The starting design is a 70-residue minibinder modelled against a NUDIX domain-containing protein from Streptomyces. Its fourth strand pairs with a target strand, while neighbouring side chains rest on a target helix.

Target sequence: MRVRPSARGLVLNESAEVLLLRAEDSTPVDPANPHLLHYWVTPGGGVKEGETAEQALIRELYEETGLVGVEIGGEVWLRELELDLPKHGRVRSHERYFLCRSRETRTTGEFMTDSEREVIKETRWWPLDELAASSEVVRPPGFVALVRAVLADGPPAVPLRIT

Starting design: MRVRIEIKPGRIMELENIRFESVRFEYGEELVTVWLRYVDADGEEWTYAFVKPSSEAKEFERKIRRKLRQ

The two are predicted to dock like this:
């Protein structure tokens, strides 16, 4: 099975709200959750040949949200899972999550690729308490608790493996 | 130290109480990515990464290296 490296951002603003994207897939991408089509996810995506993870993250943030810059901190999580992706088929995704801070709050979909526009329906800065009280599905699972741990303890010396 | 960077017209990023480490420029066809590494007052390392149009990049690089004494 082909390994697909990905970079994602735990992007927080100065109010400690987290930036998430509303994904509405046409077909399920997670074989472990075959009925899941609509969920919130961190910004990010696949690392292209010749890119570092941080390069991919900055490019994806620009494309998905229009953010022109962020402060990238430590790597907080590593997530490995099988996905069935429309453009890439069945892959083993290796997702690296980086703590990011944004001094900007305005986002735009102006720079989204055509494939992103088909899937990404909303961009939102979520207050954590509001997200926790909601009925929204967020990926990765246990997201609010994971973010709260990062805020309380800072980025770990070694990225936490998550599922 | 204190660093003020105009990332686009009217948008200024301000870094306070930092120790600057390095700046790196990656030139693409249309965009340049700027990577500014620093340590904050708590000792945490950060990379401020942002994009600029390539047409503005040479003058911007000269100005920011002067500000950072690099």
């Amino acid at each position: 099975m082909r390994v697909r490296p990905s970079a994602r951002g735990l992007v927080l603003n100065e109010s400690a709200e987290v930036l998430l994207l509303r994904a509405e897939d046409s077909t399920p991408v997670d074989p472990a959750n075959p009925h899941l089509l609509h969920y919130w996810v961190t910004p990010g995506g696949g690392v292209k040949e010749g890119e570092t993870a941080e390069q991919a993250l900055i490019r994806e943030l620009y494309e998905e949200t229009g953010l022109v810059g962020v402060e990238i901190g430590g790597e907080v999580w590593l997530r490995e899972l099988e996905l069935d992706l429309p453009k890439h088929g069945r892959v083993r995704s290796h997702e690296r999550y980086f703590l990011c801070r944004s001094r900007e709050t305005r986002t735009t979909g102006e720079f989204m690729t055509d494939s992103e526009r088909e899937v990404i329906k909303e961009t939102r800065w979520w207050p954590l308490d509001e997200l926790a009280a909601s009925s929204e599905v967020v990926r990765p699972p246990g997201f609010v608790a994971l973010v709260r741990a990062v805020l309380a303890d800072g980025p770990p010396a070694v990225p936490l493996r998550i599922t | 130290m204190r660093v003020r960077i105009e990332i686009k017209p009217g948008r200024i990023m301000e870094l306070e109480n930092i120790r600057f480490e390095s700046v790196r420029f990656e030139y693409g066809e249309e965009l340049v990515t700027v990577w500014l590494r620093y340590v904050d007052a708590d000792g945490e390392e950060w990379t401020y990464a942002f994009v600029k149009p390539s047409s503005e990049a040479k003058e911007f690089e000269r100005k920011i290296r002067r500000k950072l004494r690099q």

Binder residues T47, A49 and V51 form backbone hydrogen bonds with target I72, V70 and V68, respectively. Binder W35 lies against target helix residues E54, Q55 and I58. All structures and outcomes here are computed rather than measured, and reflect how a structure prediction model rates each variant's interface. Each trial mutates the incumbent, the best binder so far.

## Trial 1: A49T

What follows when A49T puts a branched side chain on the pairing strand?

Result: Predicted affinity falls sharply. A49 sits against target I58 while its backbone bonds to target V70, and the threonine variant cannot be placed reliably. The space probably has little room for branching.

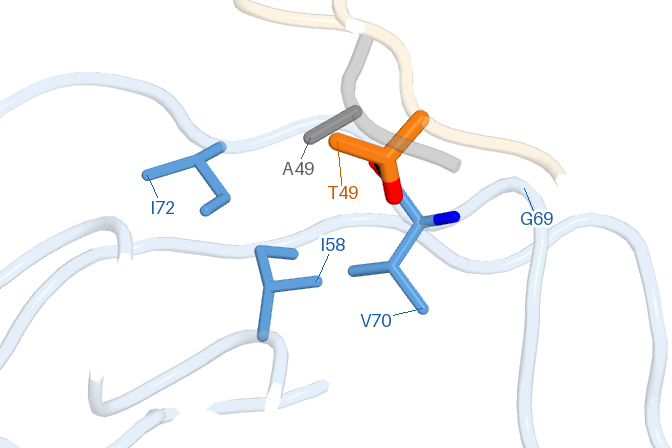
A49T near target I58, V70 and I72, with the old side chain gray, the new one orange and target residues blue. Dashes in these pictures mark polar contacts in a single prediction; the text counts only contacts that most of the models share.

## Trial 2: Y38Q

How does Y38Q, on the third strand, affect the complex?

Result: It is predicted to be strongly destabilizing. Y38 hydrogen-bonds to target E71, and no dependable pose emerges with glutamine. Glutamine can also donate hydrogen bonds, but may lack the ring's reach and rigidity.

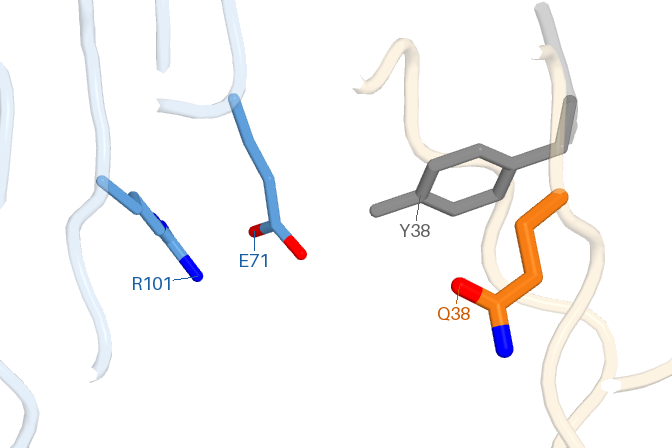
Y38Q beside target E71 and R101.

## Trial 3: Y48R

What happens when Y48R trades an aromatic ring for a positive charge?

Result: The mutation is predicted to be highly deleterious. Y48 covers target V70 and E71, whereas arginine leaves the binder's placement uncertain. A flat surface seems more useful here than a charge opposite to the glutamate's.

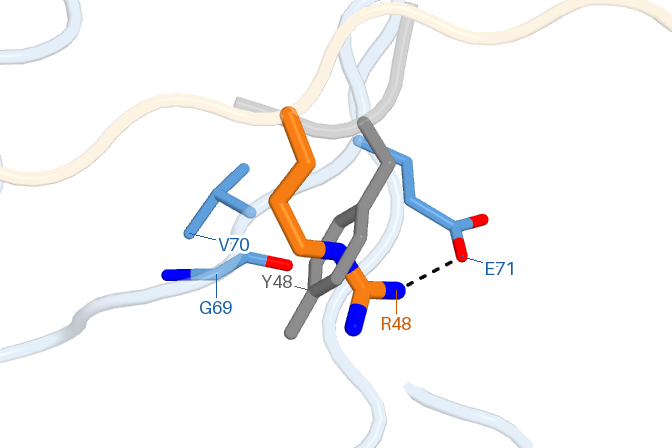
Y48R beside target G69, V70 and E71.

## Trial 4: D40Y

What does D40Y do on the third strand?

Result: It is predicted to be neutral and is not kept. D40 has no consistent target contact, while tyrosine hydrogen-bonds to target E71 and R103. Such bonds may only replace those made with water.

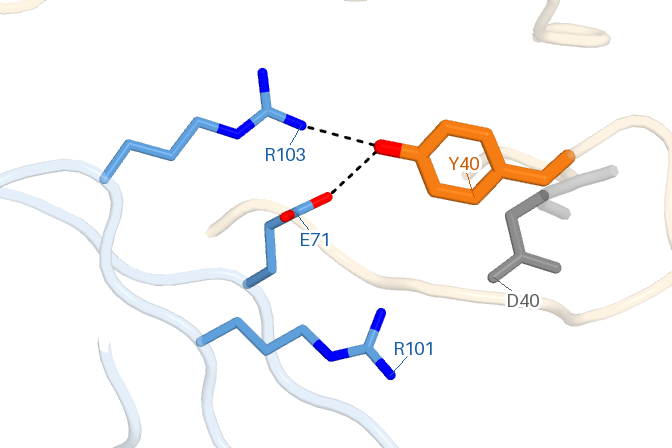
D40Y with target E71, R101 and R103.

## Trial 5: E14D

Does it matter when E14D shortens an acid on the second strand?

Result: Predicted affinity holds about level, and E14 stays. Its backbone hydrogen bond to target R103 gives way to a glancing contact in the variant, while binder K8 meets target V68.

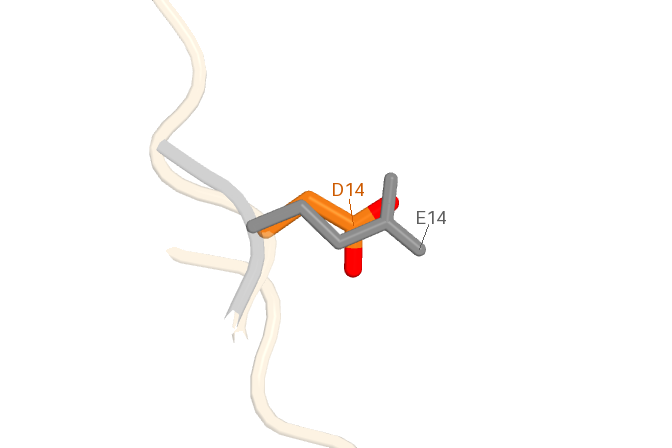
E14D, with no target residue near enough to draw.

## Trial 6: L31I

How does L31I, which moves a branch point toward the backbone, fare?

Result: The variant is roughly equal by the score and is set aside. On the third strand, L31 touches target Y62. Isoleucine loses that contact, which suggests it contributes little.

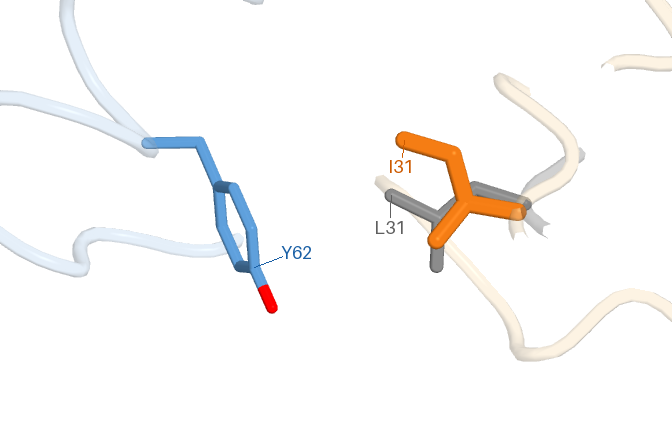
L31I beside target Y62.

## Trial 7: M13D, Y48S and V51M

What is the joint effect of M13D, Y48S and V51M?

Result: They are predicted to destabilize the complex severely. In the incumbent, M13 rests on target E71 and R103, Y48 on target V70 and E71, and V51 on target Y62 and V68. The variant has no trustworthy pose, and no single mutation can be blamed.

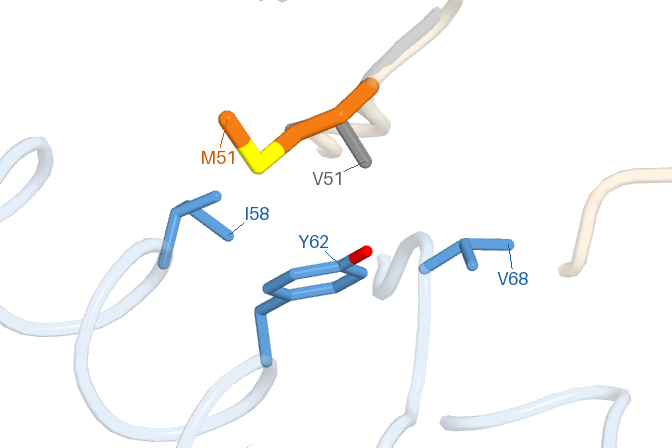
V51M near target I58, Y62 and V68, with the variant laid onto the earlier design's pose.

## Trial 8: W35F

What comes of W35F, a smaller aromatic facing the target helix?

Result: Predicted affinity rises greatly, and this variant becomes the incumbent. F35 keeps tryptophan's contacts with target E54 and Q55 but leaves target I58, which binder T33 now meets. Binder A49 gains target I72, although E26 loses its hydrogen bond to target Q55 and W46 parts from target L99. The smaller ring may let the sheet settle more comfortably.

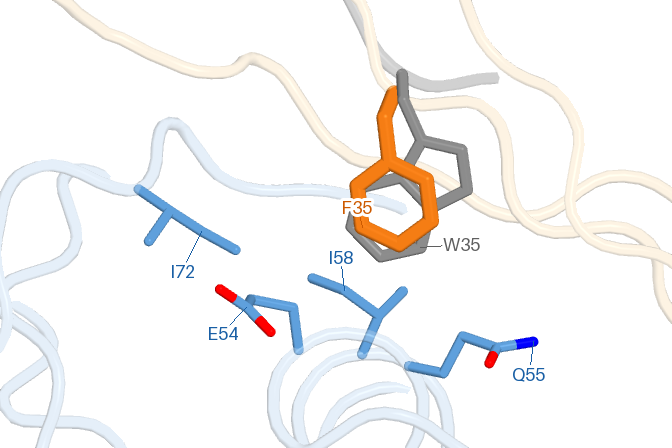
W35F among target E54, Q55, I58 and I72.

## Trial 9: M13L, E26K and A49W

How do M13L, E26K and A49W perform together?

Result: The combination is far inferior by the score. Beforehand, M13 touches target E71 and R103, E26 target Q55, and A49 target I58 and I72. Afterward, the binder cannot be positioned with confidence. Crowding at position 49 would fit A49T, but that mutation is not isolated here.

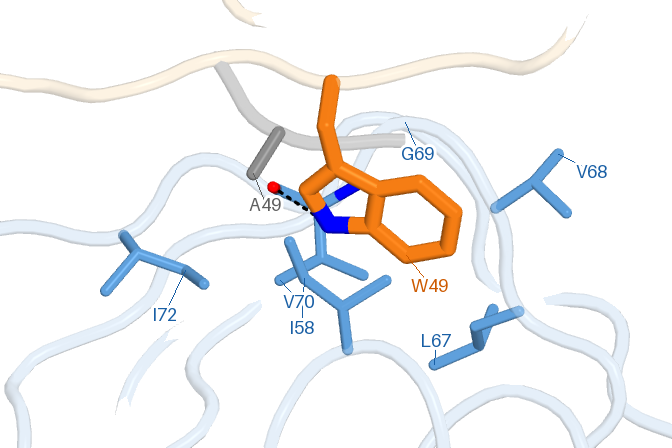
A49W near target I58, V68, V70 and I72.

## Trial 10: E26N

What happens when E26N replaces a second-strand acid with a shorter amide?

Result: It is predicted to be highly beneficial and joins W35F in the incumbent. Both side chains lie against target Q55, but binder F35 now reaches target I58 and W46 recovers target L99. Less length or charge may ease the fit against the helix.

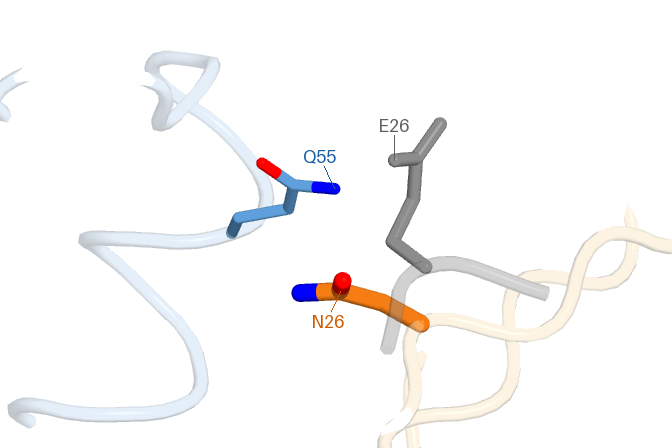
E26N beside target Q55.

## Trial 11: T47M

How does the pairing strand respond to T47M?

Result: Predicted affinity drops steeply. Methionine preserves the backbone bond to target I72 and still touches target E54, but loses threonine's hydrogen bond to that glutamate. Binder W46 also loses target L99. The hydroxyl probably matters, as may threonine's preference for strands.

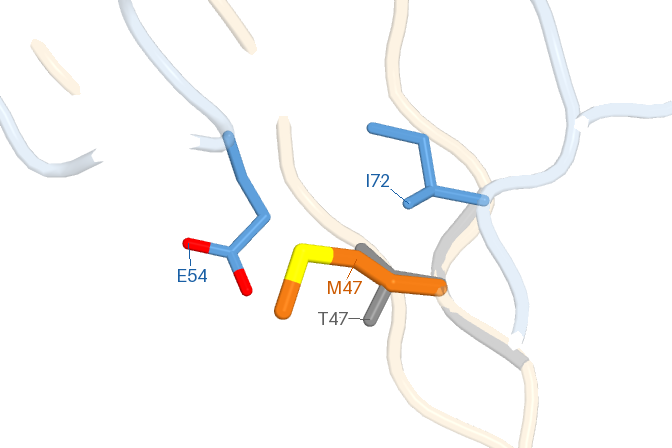
T47M with target E54 and I72.

## Trial 12: F20P

What is the effect of F20P on the second strand?

Result: The mutation is predicted to be strongly deleterious. Neither residue holds a target contact, so the effect appears indirect. Binder M13 loses target E71, while Y38 gains packing there and K8 reaches target V68. Proline lacks a backbone NH and may distort the strand.

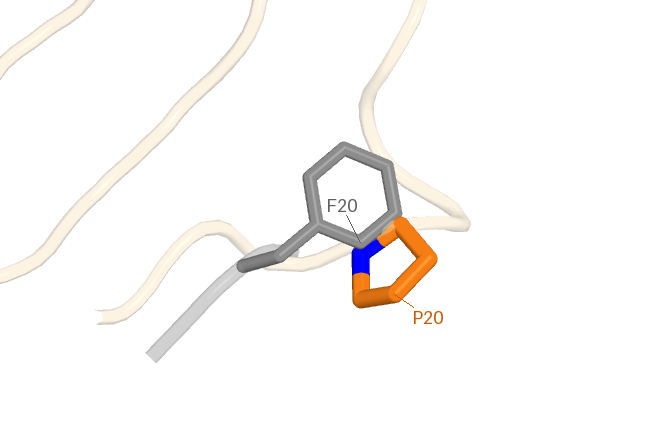
F20P, with the old binder laid onto the new pose and no target residue close enough to show.

## Trial 13: A41S

What changes when A41S adds a hydroxyl to a binder loop?

Result: Predicted affinity is essentially unchanged, so A41 remains. Neither alanine nor serine engages the target steadily from this loop.

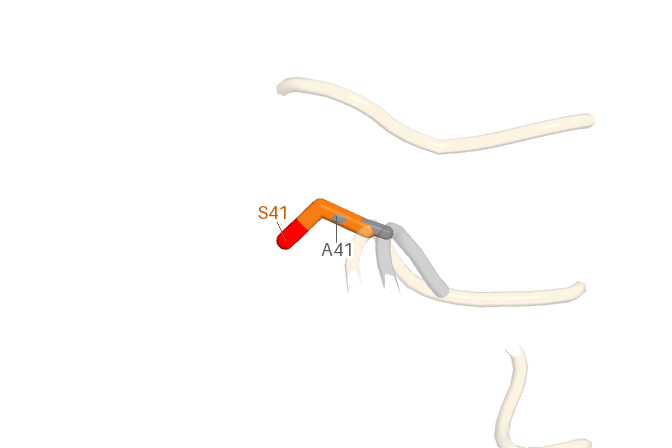
A41S, with no target residue within drawing distance.

## Trial 14: T47K

How does T47K, a positive charge on the pairing strand, compare?

Result: It is markedly inferior by the score. Lysine swaps the hydrogen bond to target E54 for a salt bridge and keeps the backbone bond to target I72. However, binder M13 loses target E71 and R103, and F35 loses target I58. As with methionine, a long side chain seems to disturb the wider fit.

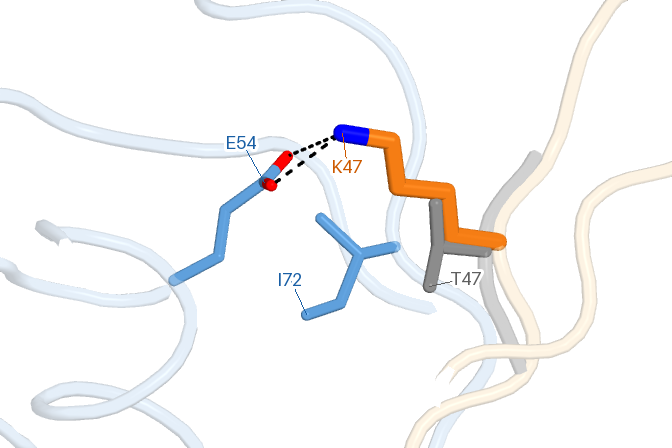
T47K with target E54 and I72.

## Trial 15: V23L, T33K and V51I

What do V23L, T33K and V51I do in combination?

Result: They are predicted to stabilize the complex, and all three are carried forward. Where T33 touches target I58, K33 spans target Q55, I58 and R59. I51 shifts its packing from target V68 to I58, retaining target Y62 and the backbone bond. Position 23 stays off the interface. Fuller coverage of the helix is a plausible cause, though no mutation can take sole credit.

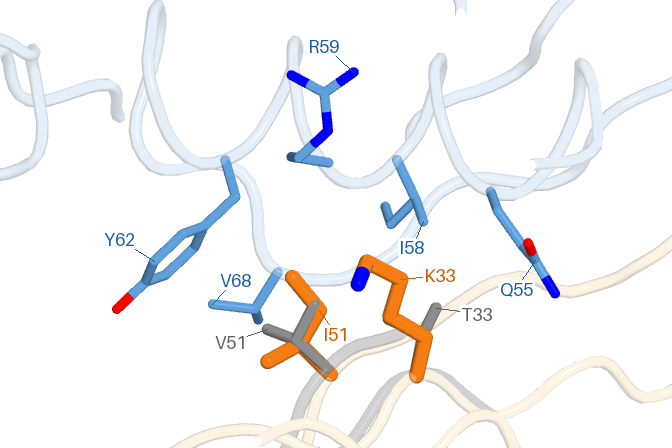
V51I and T33K with target Q55, I58, R59, Y62 and V68.

## Trial 16: A49N

What follows when A49N places an amide on the pairing strand?

Result: The complex is predicted to be greatly destabilized. Alanine's methyl nestles against target I58 and I72, and asparagine yields no reliable arrangement. Like the other substitutions here, this suggests a tight, nonpolar space.

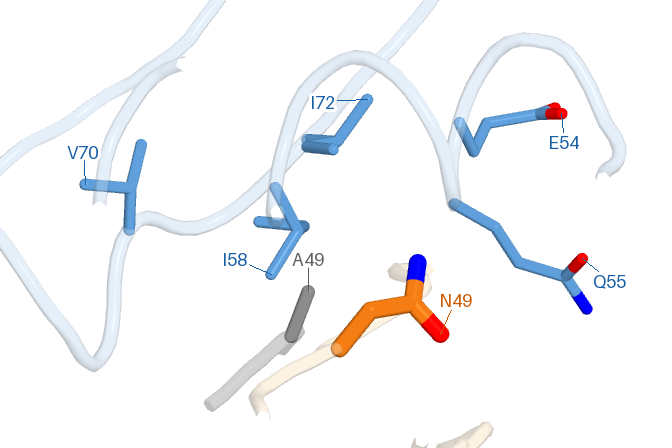
A49N near target E54, Q55, I58, V70 and I72.

## Trial 17: E14W

What does E14W, a bulky ring on the second strand, bring?

Result: It is predicted to be neutral, and the incumbent stands. Glutamate and tryptophan alike only graze target R103, consistent with the tolerance of E14D.

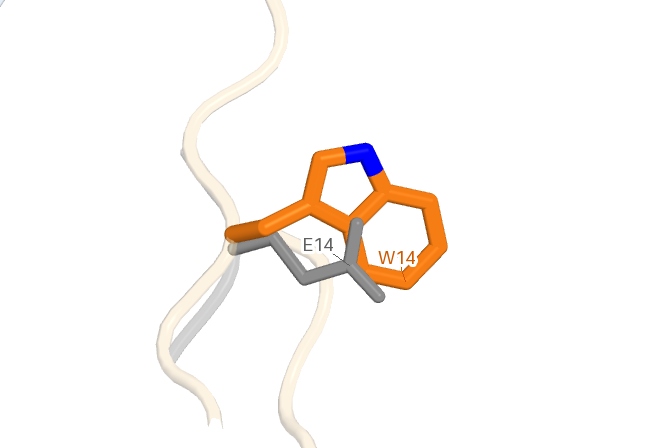
E14W, with no target residue close enough to appear.

## The best design and what the target favors

The best design comes from trial 15 and carries V23L, E26N, T33K, W35F and V51I. It is far superior to the start by the score, and its interface is predicted with confidence.

Final design: MRVRIEIKPGRIMELENIRFESLRFNYGEELVKVFLRYVDADGEEWTYAFIKPSSEAKEFERKIRRKLRQ

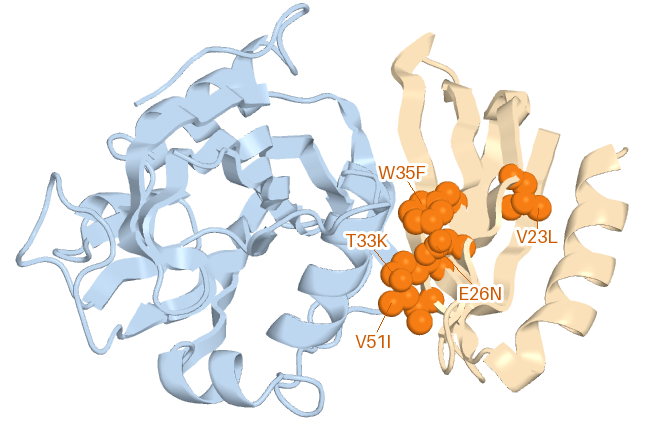
The final complex, with the target pale blue, the binder pale orange and side chains that differ from the start as orange spheres.

The predictions favor a binder strand paired with target V68, V70 and I72. Along it, they prefer threonine at 47 to hydrogen-bond with target E54, a tiny alanine at 49, and an aromatic ring at 48 over target V70 and E71, supported by binder Y38 bonding to that same glutamate. A branched hydrophobic residue at 51 and the untested W46 complete the strand's packing.

Against the target helix, the favored residues are phenylalanine at 35 and asparagine at 26, with lysine at 33 supported only as part of a combination. Binder R24 and R37 form salt bridges with target E54, and binder R11 with target E104, though none is varied. Binder positions 14, 31, 40 and 41 tolerate the mutations tried. The predictions argue against anything larger at 49, long side chains at 47, losing the tyrosines at 38 and 48, and proline at 20.